Biochemist: The target is a DUF3617 family protein from unclassified Gammaproteobacteria.

Target sequence: MMKKSLLGATFLLAANLAWADAVITLPTQGFVDPCQSAQGAWSGRGRVTTEIMGMPIDCVYHGEAQVPYIAESGELSMDIQMTKESGFCPEGKSFSVHGTCRNGKLHLEVEDANINGTVSADGRSADLSGTVGVDVLGQYVIANIESMHLRKK

Starting minibinder: GKNMRLTEEQKRQVEVFARIYFRKNPGASPEEFLEELGLYVSDLMANPESRRQMRAIAARVKREL

Predicted structure:
Amino acid sequence: MMKKSLLGATFLLAANLAWADAVITLPTQGFVDPCQSAQGAWSGRGRVTTEIMGMPIDCVYHGEAQVPYIAESGELSMDIQMTKESGFCPEGKSFSVHGTCRNGKLHLEVEDANINGTVSADGRSADLSGTVGVDVLGQYVIANIESMHLRKK
Amino acid sequence: GKNMRLTEEQKRQVEVFARIYFRKNPGASPEEFLEELGLYVSDLMANPESRRQMRAIAARVKREL
Repeated sequence: MMKKSLLGATFLLAANLAWADAVITLPTQGFVDPCQSAQGAWSGRGRVTTEIMGMPIDCVYHGEAQVPYIAESGELSMDIQMTKESGFCPEGKSFSVHGTCRNGKLHLEVEDANINGTVSADGRSADLSGTVGVDVLGQYVIANIESMHLRKK
Repeated sequence: GKNMRLTEEQKRQVEVFARIYFRKNPGASPEEFLEELGLYVSDLMANPESRRQMRAIAARVKREL
């Protein structure tokens, strides 16, 4: 049986490009990409919803994440443990994902998932949202990550 | 809790999951459904009264399909 994950397919989106050809080059001193504080442990709480045969499913999970390293390029990996707090939904799962964080913007790519977020200016909190395809008792549904708020430990 | 009867909302949720399961697994028993459902609600599955109620719902749904 194939491994199931809350994070799945990779989607590439067109992005607005910032033009860097400015007459004035701002000094980088005093500007620190909050993503570079991502290494370490994070904990948080998220709300995940879906609908199965007309029945709304609304679940709350407690999450722990470990980011062992973030590259200067912004590439990172994340080891995630989720534990259900409420709702008629899976008890929990541990998994690893790969993604990027640049200029405070986080994007996680795995099969059947598109998750984006922002890291606060002080680098100590992050907010995520997106979609993930999941199997529920053999039925594939699209679940919405309505909100996931993380705090650095 | 020792008094772990299902709420009405939980009963509806069990019914929906049973319909999904038995449509995809028409030869399965209520016990097989409960084993699979236990991956989602292990605390309710561990309580004898809740388990009895879930099994009764599964058996009824299977008869109706």

Structural biologist: All structures and binding outcomes here are computed, with no experiments behind them.

Biochemist: The first trial puts lysine in place of the binder's Tyr40. How does binding compare with the starting baseline?

Structural biologist: Tyr40, in helix 2, rests against the target's Cys89, Pro90 and Leu137, with hydrogen bonds to Lys84 and Leu137. The variant is predicted to bind more weakly. No reliable pose emerges, but a flexible, charged chain probably cannot replace the ring's broad packing surface.

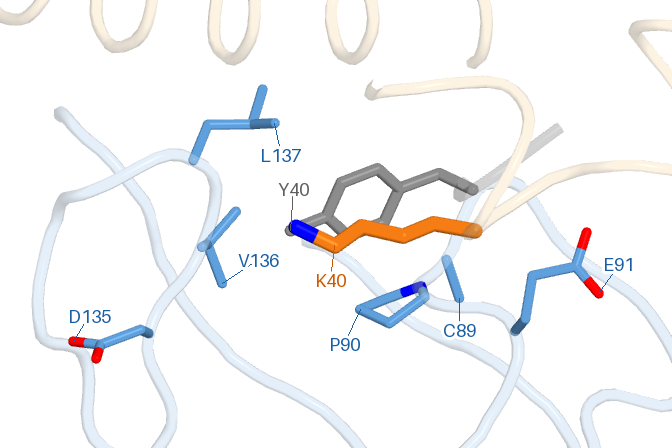
Lysine (orange) in place of Tyr40 (gray), with target residues including Cys89, Pro90 and Leu137 in blue. These views use one predicted model apiece and draw its polar contacts as dashes; the text follows the consensus of the predictions, so the two can differ.

Biochemist: Would glutamate in place of Arg12, histidine in place of Phe17 and threonine in place of Leu44 be worth keeping?

Structural biologist: Arg12 grazes target Met55, Phe17 meets target Phe88, Val136 and Leu137, and Leu44 also touches that Phe88. No, predicted binding declines. The docking is uncertain. Making two hydrophobic contacts more polar may hurt, though no single mutation can be blamed.

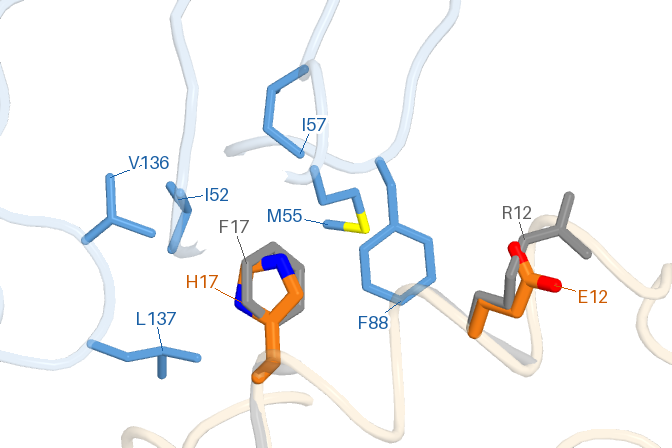
Histidine in place of Phe17 and glutamate in place of Arg12, overlaid on the baseline pose near target Met55, Phe88 and Leu137.

Biochemist: What do methionine in place of Arg19 and proline in place of Leu39 do to affinity?

Structural biologist: Arg19 has no consistent contact, and Leu39 skims target Pro90 and Glu91. The pair raises predicted affinity and enters the baseline. Met19 brushes target Met53, while Pro39 forms a backbone-to-backbone hydrogen bond with target Glu91, to which binder Ser42 also gains a bond. Binder Tyr40 trades its bond to target Leu137 for packing against Val136. Proline may favorably shape the end of helix 2, but its effect isn't isolated.

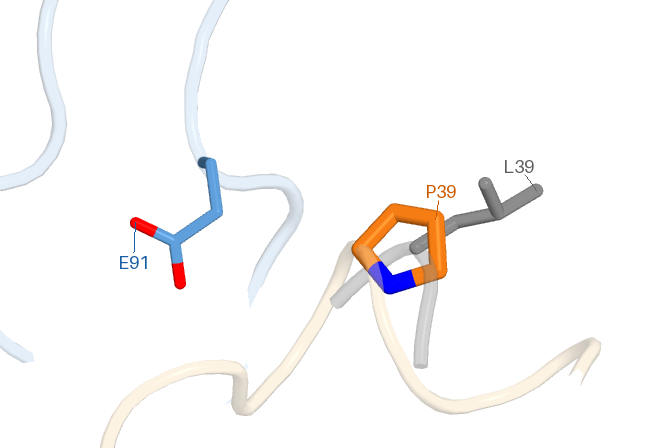
Proline in place of Leu39, beside target Glu91.

Biochemist: With asparagine in place of Gln13, glutamine in place of Glu36 and tyrosine in place of Leu44, does binding go down?

Structural biologist: Gln13 lies against target Met55, Ile57 and Phe88, Glu36 against target Leu137, and Leu44 against target Phe88. Yes, predicted binding goes down. Without a dependable pose, I can only suggest that asparagine reaches too little or tyrosine crowds the site.

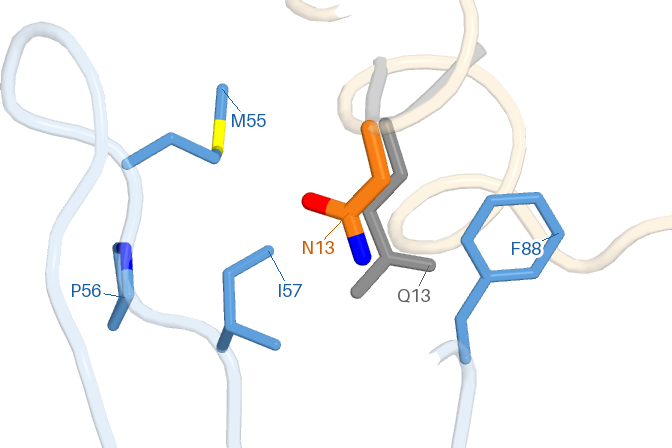
Asparagine in place of Gln13, near target Met55, Ile57 and Phe88.

Biochemist: How does binding compare with asparagine in place of Arg23, leucine in place of Phe33 and phenylalanine in place of Leu37?

Structural biologist: Arg23 and Phe33 lightly touch target Met53 and Leu137, respectively, while Leu37 sits against target Phe88. Modelled binding is far weaker. The placement is unresolved; exchanging large hydrophobic side chains might disturb helix 2.

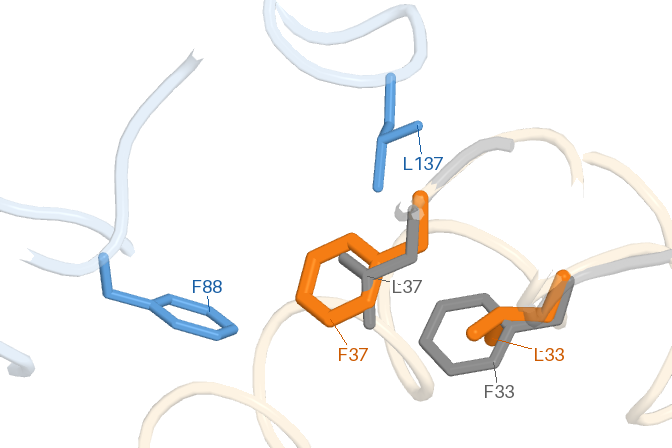
Phenylalanine in place of Leu37 and leucine in place of Phe33, near target Phe88 and Leu137.

Biochemist: Would asparagine in place of Val16 be worth adopting?

Structural biologist: Val16, in helix 1, nestles against target Met53 and Met55. No, predicted binding declines sharply. No convincing complex results, perhaps because methionines offer a polar amide little compensation for shedding water.

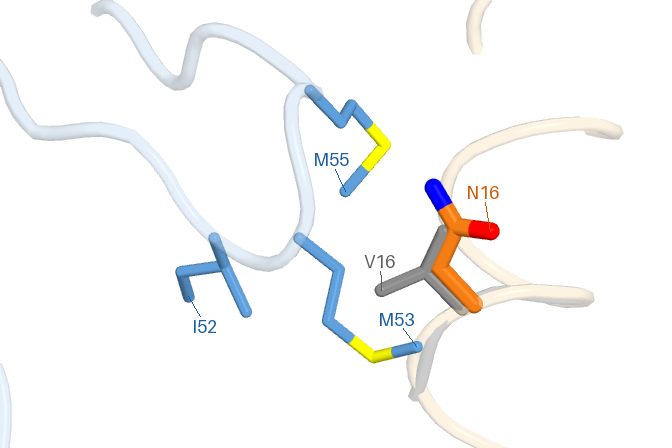
Asparagine in place of Val16, overlaid on the baseline pose near target Ile52, Met53 and Met55.

Biochemist: What does tryptophan in place of Phe17 do to affinity?

Structural biologist: Phe17 reaches from helix 1 to target Ile52, Phe88, Val136 and Leu137. The mutation reduces predicted affinity. Its contacts are uncertain, but the larger ring may not fit among those residues.

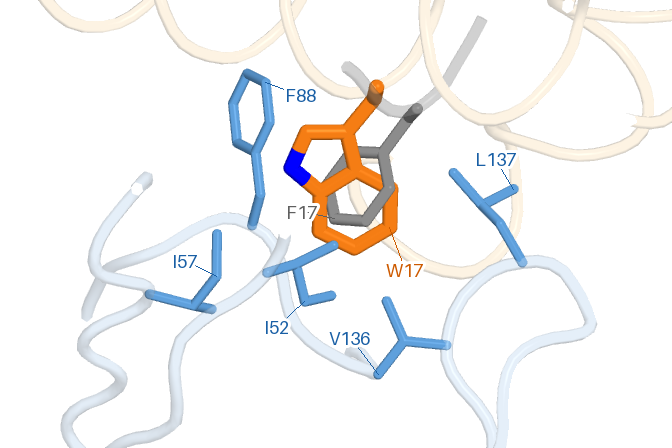
Tryptophan in place of Phe17, among target Ile52, Phe88, Val136 and Leu137.

Biochemist: With threonine in place of Val14, does binding drop?

Structural biologist: Val14, in helix 1, leans on target Phe88. No, predicted binding rises instead, and Thr14 joins the baseline. It only grazes that ring, so contacts don't explain the gain.

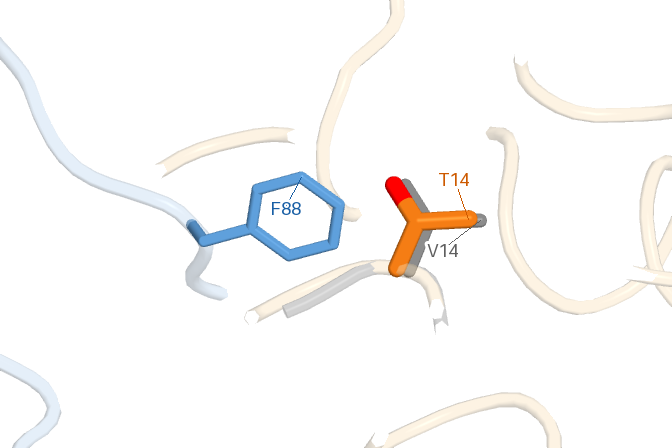
Threonine in place of Val14, beside target Phe88.

Biochemist: How does a variant with proline in place of Arg12 and tryptophan in place of Ile20 bind?

Structural biologist: Arg12 now rests on target Met55, and Ile20 on target Ile52 and Leu137. It is predicted to bind more weakly than the baseline. Trp20 adds target Met53, Val136, Gln139 and Val141, hydrogen bonding to Gln139. However, Pro12 hardly reaches target Met55, and binder Ser42 loses its backbone bond to target Glu91. Proline may distort helix 1, though either mutation could be responsible.

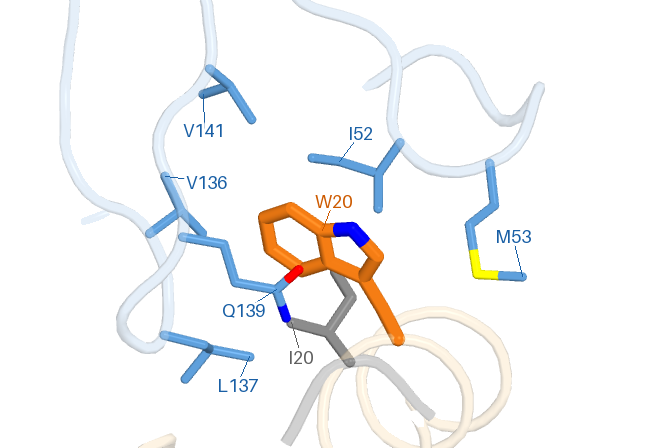
Tryptophan in place of Ile20, near target Ile52, Met53, Leu137 and Gln139.

Biochemist: Is arginine in place of Leu37 worth keeping?

Structural biologist: Leu37 presses against target Phe88 from helix 2. No, predicted binding falls steeply. There is no trustworthy pose; burying a charge at this hydrophobic contact is probably costly.

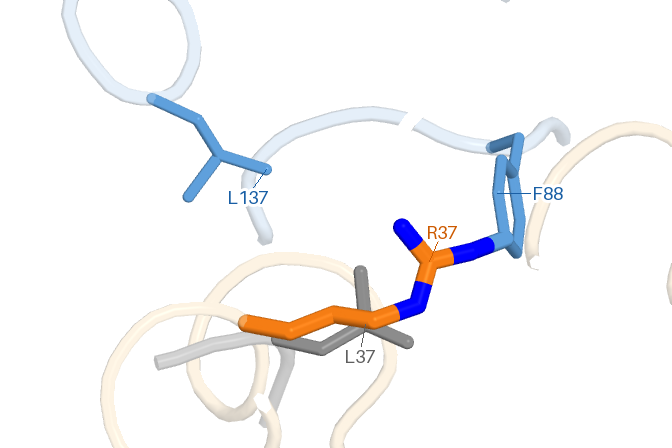
Arginine in place of Leu37, near target Phe88 and Leu137.

Biochemist: What does glutamate in place of Tyr40 do to affinity?

Structural biologist: Tyr40 covers target Cys89, Pro90, Val136 and Leu137, and its backbone bonds to target Lys84. Predicted affinity is greatly reduced, and the docking is unsettled. Since lysine also hurts here, losing the ring is a likelier cause than the sign of the charge.

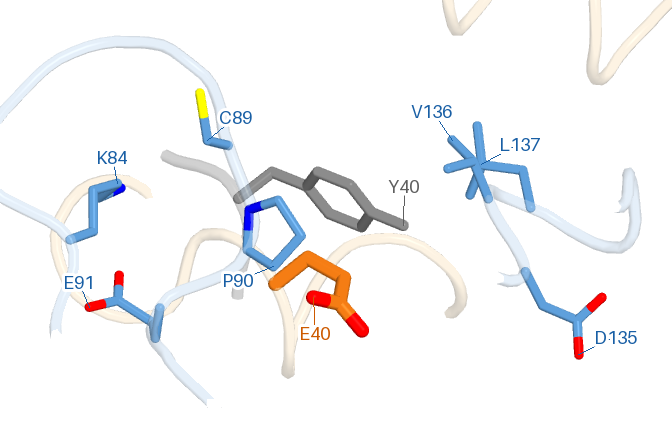
Glutamate in place of Tyr40, near target Lys84, Cys89, Pro90 and Leu137.

Biochemist: With phenylalanine in place of Arg12 and glutamine in place of Phe33, does binding go down?

Structural biologist: Arg12 lies along target Met55, and Phe33 just reaches target Leu137. Yes, predicted binding goes far down, leaving no clear pose. Phe33 might support the binder's own fold, but this trial cannot separate the mutations.

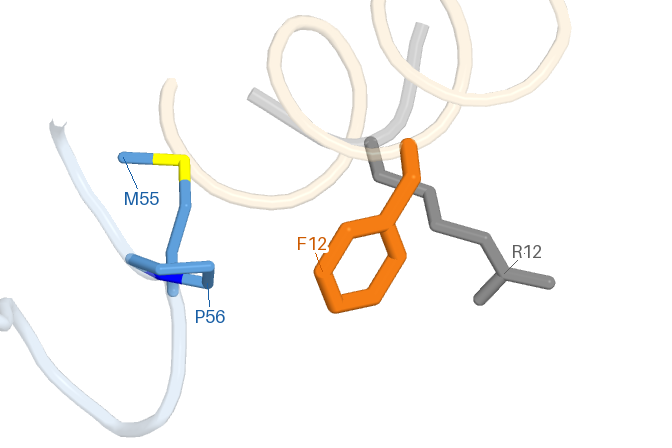
Phenylalanine in place of Arg12, near target Met55 and Pro56.

Biochemist: How does binding compare with lysine in place of Arg12, histidine in place of Gln13 and methionine in place of Pro39?

Structural biologist: Arg12 and Gln13 share target Met55, Gln13 also meets target Ile57 and Phe88, and Pro39 bonds to target Glu91. Computed binding is much weaker. The new contacts are unknown; both regions may be disturbed at once.

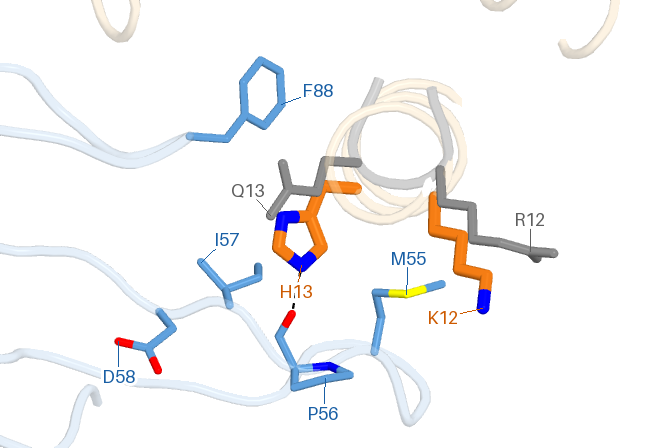
Histidine in place of Gln13 and lysine in place of Arg12, near target Met55, Ile57 and Phe88.

Biochemist: Would tyrosine in place of Gln13 be worth adopting?

Structural biologist: Gln13 contacts target Met55, Ile57 and Phe88 from helix 1. No, predicted binding declines. Tyrosine keeps those partners and adds a hydrogen bond to target Pro56's backbone, so the contacts leave the loss unexplained.

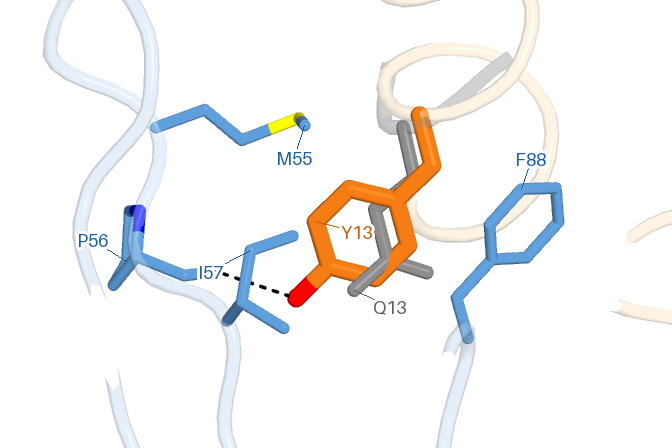
Tyrosine in place of Gln13, near target Met55, Pro56, Ile57 and Phe88.

Biochemist: What does lysine in place of Gly38 do to affinity?

Structural biologist: Gly38, in helix 2, has no lasting target contact. The mutation raises predicted affinity and is carried forward. Lysine makes no lasting contact either, and binder Ser42 loses its backbone bond to target Glu91. The benefit may be indirect, since lysine favors a helix more than glycine does.

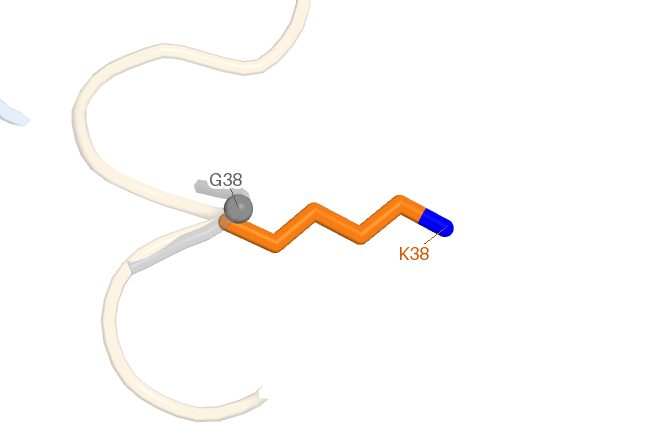
Lysine in place of Gly38, with no target residue close enough to draw.

Biochemist: With glutamate in place of Gln13, valine in place of Met45 and aspartate in place of Asn47, does binding fall?

Structural biologist: Gln13 touches target Met55, Ile57 and Phe88; the binder's Met45, in helix 3, and Asn47, in a loop, make no regular contact. No, predicted binding rises, making this the baseline. Glu13 retains target Met55 and Phe88, binder Met19 settles onto target Met53, and binder Ser42 regains its backbone bond to target Glu91 while losing packing there. Binder Tyr40 loses a backbone bond to target Cys89. These mixed shifts single out no mutation.

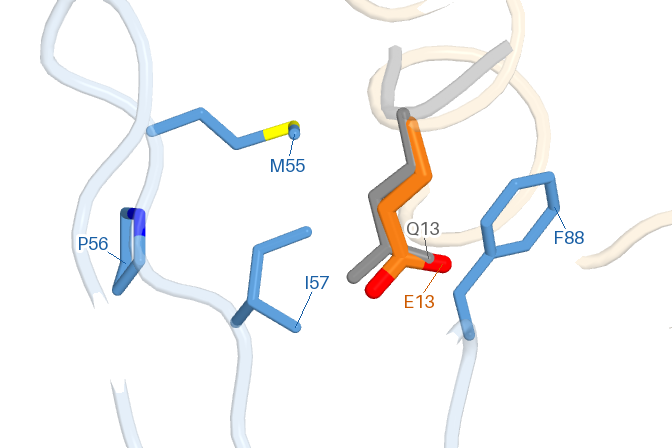
Glutamate in place of Gln13, near target Met55, Ile57 and Phe88.

Biochemist: How does a variant with arginine in place of Glu13 and tryptophan in place of Pro39 bind?

Structural biologist: Glu13 meets target Met55 and Phe88, and Pro39 bonds to target Glu91's backbone. It is expected to bind far more weakly. Trp39 preserves that bond, and Arg13 adds target Ile57 and a bond to Pro56. Binder Gln10 reaches target Phe88, but binder Leu37 loses it, and binder Val16 loses target Ile52. That lost hydrophobic packing may outweigh the additions.

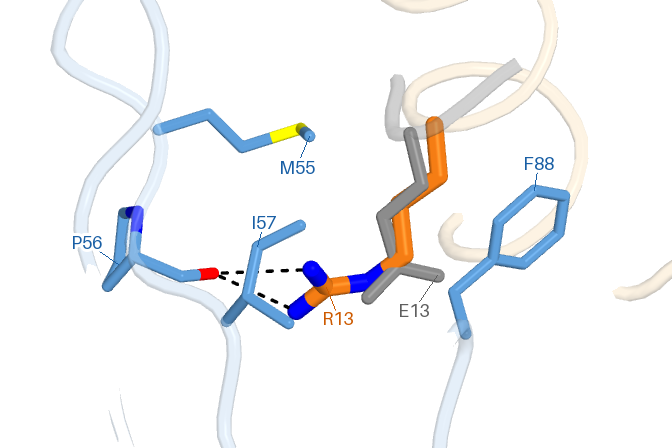
Arginine in place of Glu13, near target Met55, Pro56, Ile57 and Phe88.

Biochemist: Would alanine in place of Phe17 be worth keeping?

Structural biologist: Phe17 spans target Ile52, Ile57, Phe88, Val136 and Leu137. No, predicted binding declines greatly. Alanine retains only Phe88, and the binder's Val16, Met19 and Ile20 lose target Ile52, Met53 and Leu137, respectively. The ring seems to seat this stretch of helix 1.

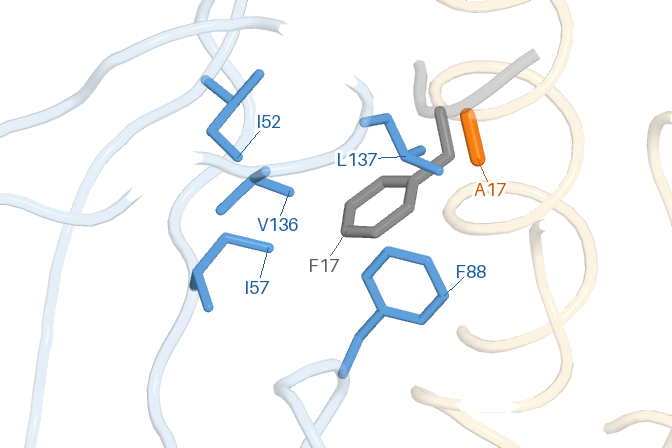
Alanine in place of Phe17, among target Ile52, Ile57, Phe88, Val136 and Leu137.

Biochemist: Which design is best overall?

Structural biologist: The baseline carrying Glu13, Thr14, Met19, Lys38, Pro39, Val45 and Asp47. It is predicted to bind far better than the start, with a confidently modelled interface.

Final sequence: GKNMRLTEEQKRETEVFAMIYFRKNPGASPEEFLEELKPYVSDLVADPESRRQMRAIAARVKREL

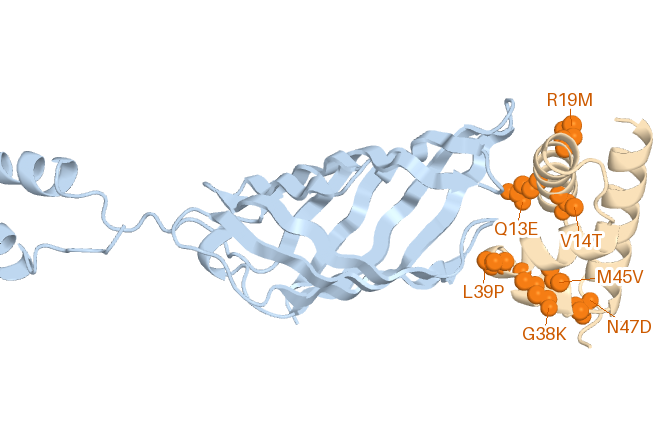
The final complex, with the target pale blue, the binder pale orange and side chains that differ from the start as orange spheres.

Biochemist: What does this target want from a binder?

Structural biologist: The predictions favor well-fitted hydrophobic side chains against the target's Ile52, Met53, Met55, Phe88 and Leu137. On the binder, that means phenylalanine at 17, where both larger and smaller replacements lose, tyrosine at 40, and nonpolar residues such as Val16 and Leu37, with Met19 and Ile20 alongside. The binder's Pro39 and Ser42 supply hydrogen bonds to target Glu91.

They also favor the binder's Thr14 and Lys38, despite little or no contact, while Glu13, Met19 and Pro39 have support only in combinations. They argue against charge at binder positions 37 and 40, a polar amide at 16 and tyrosine at 13, and against assuming that extra contacts make a better design.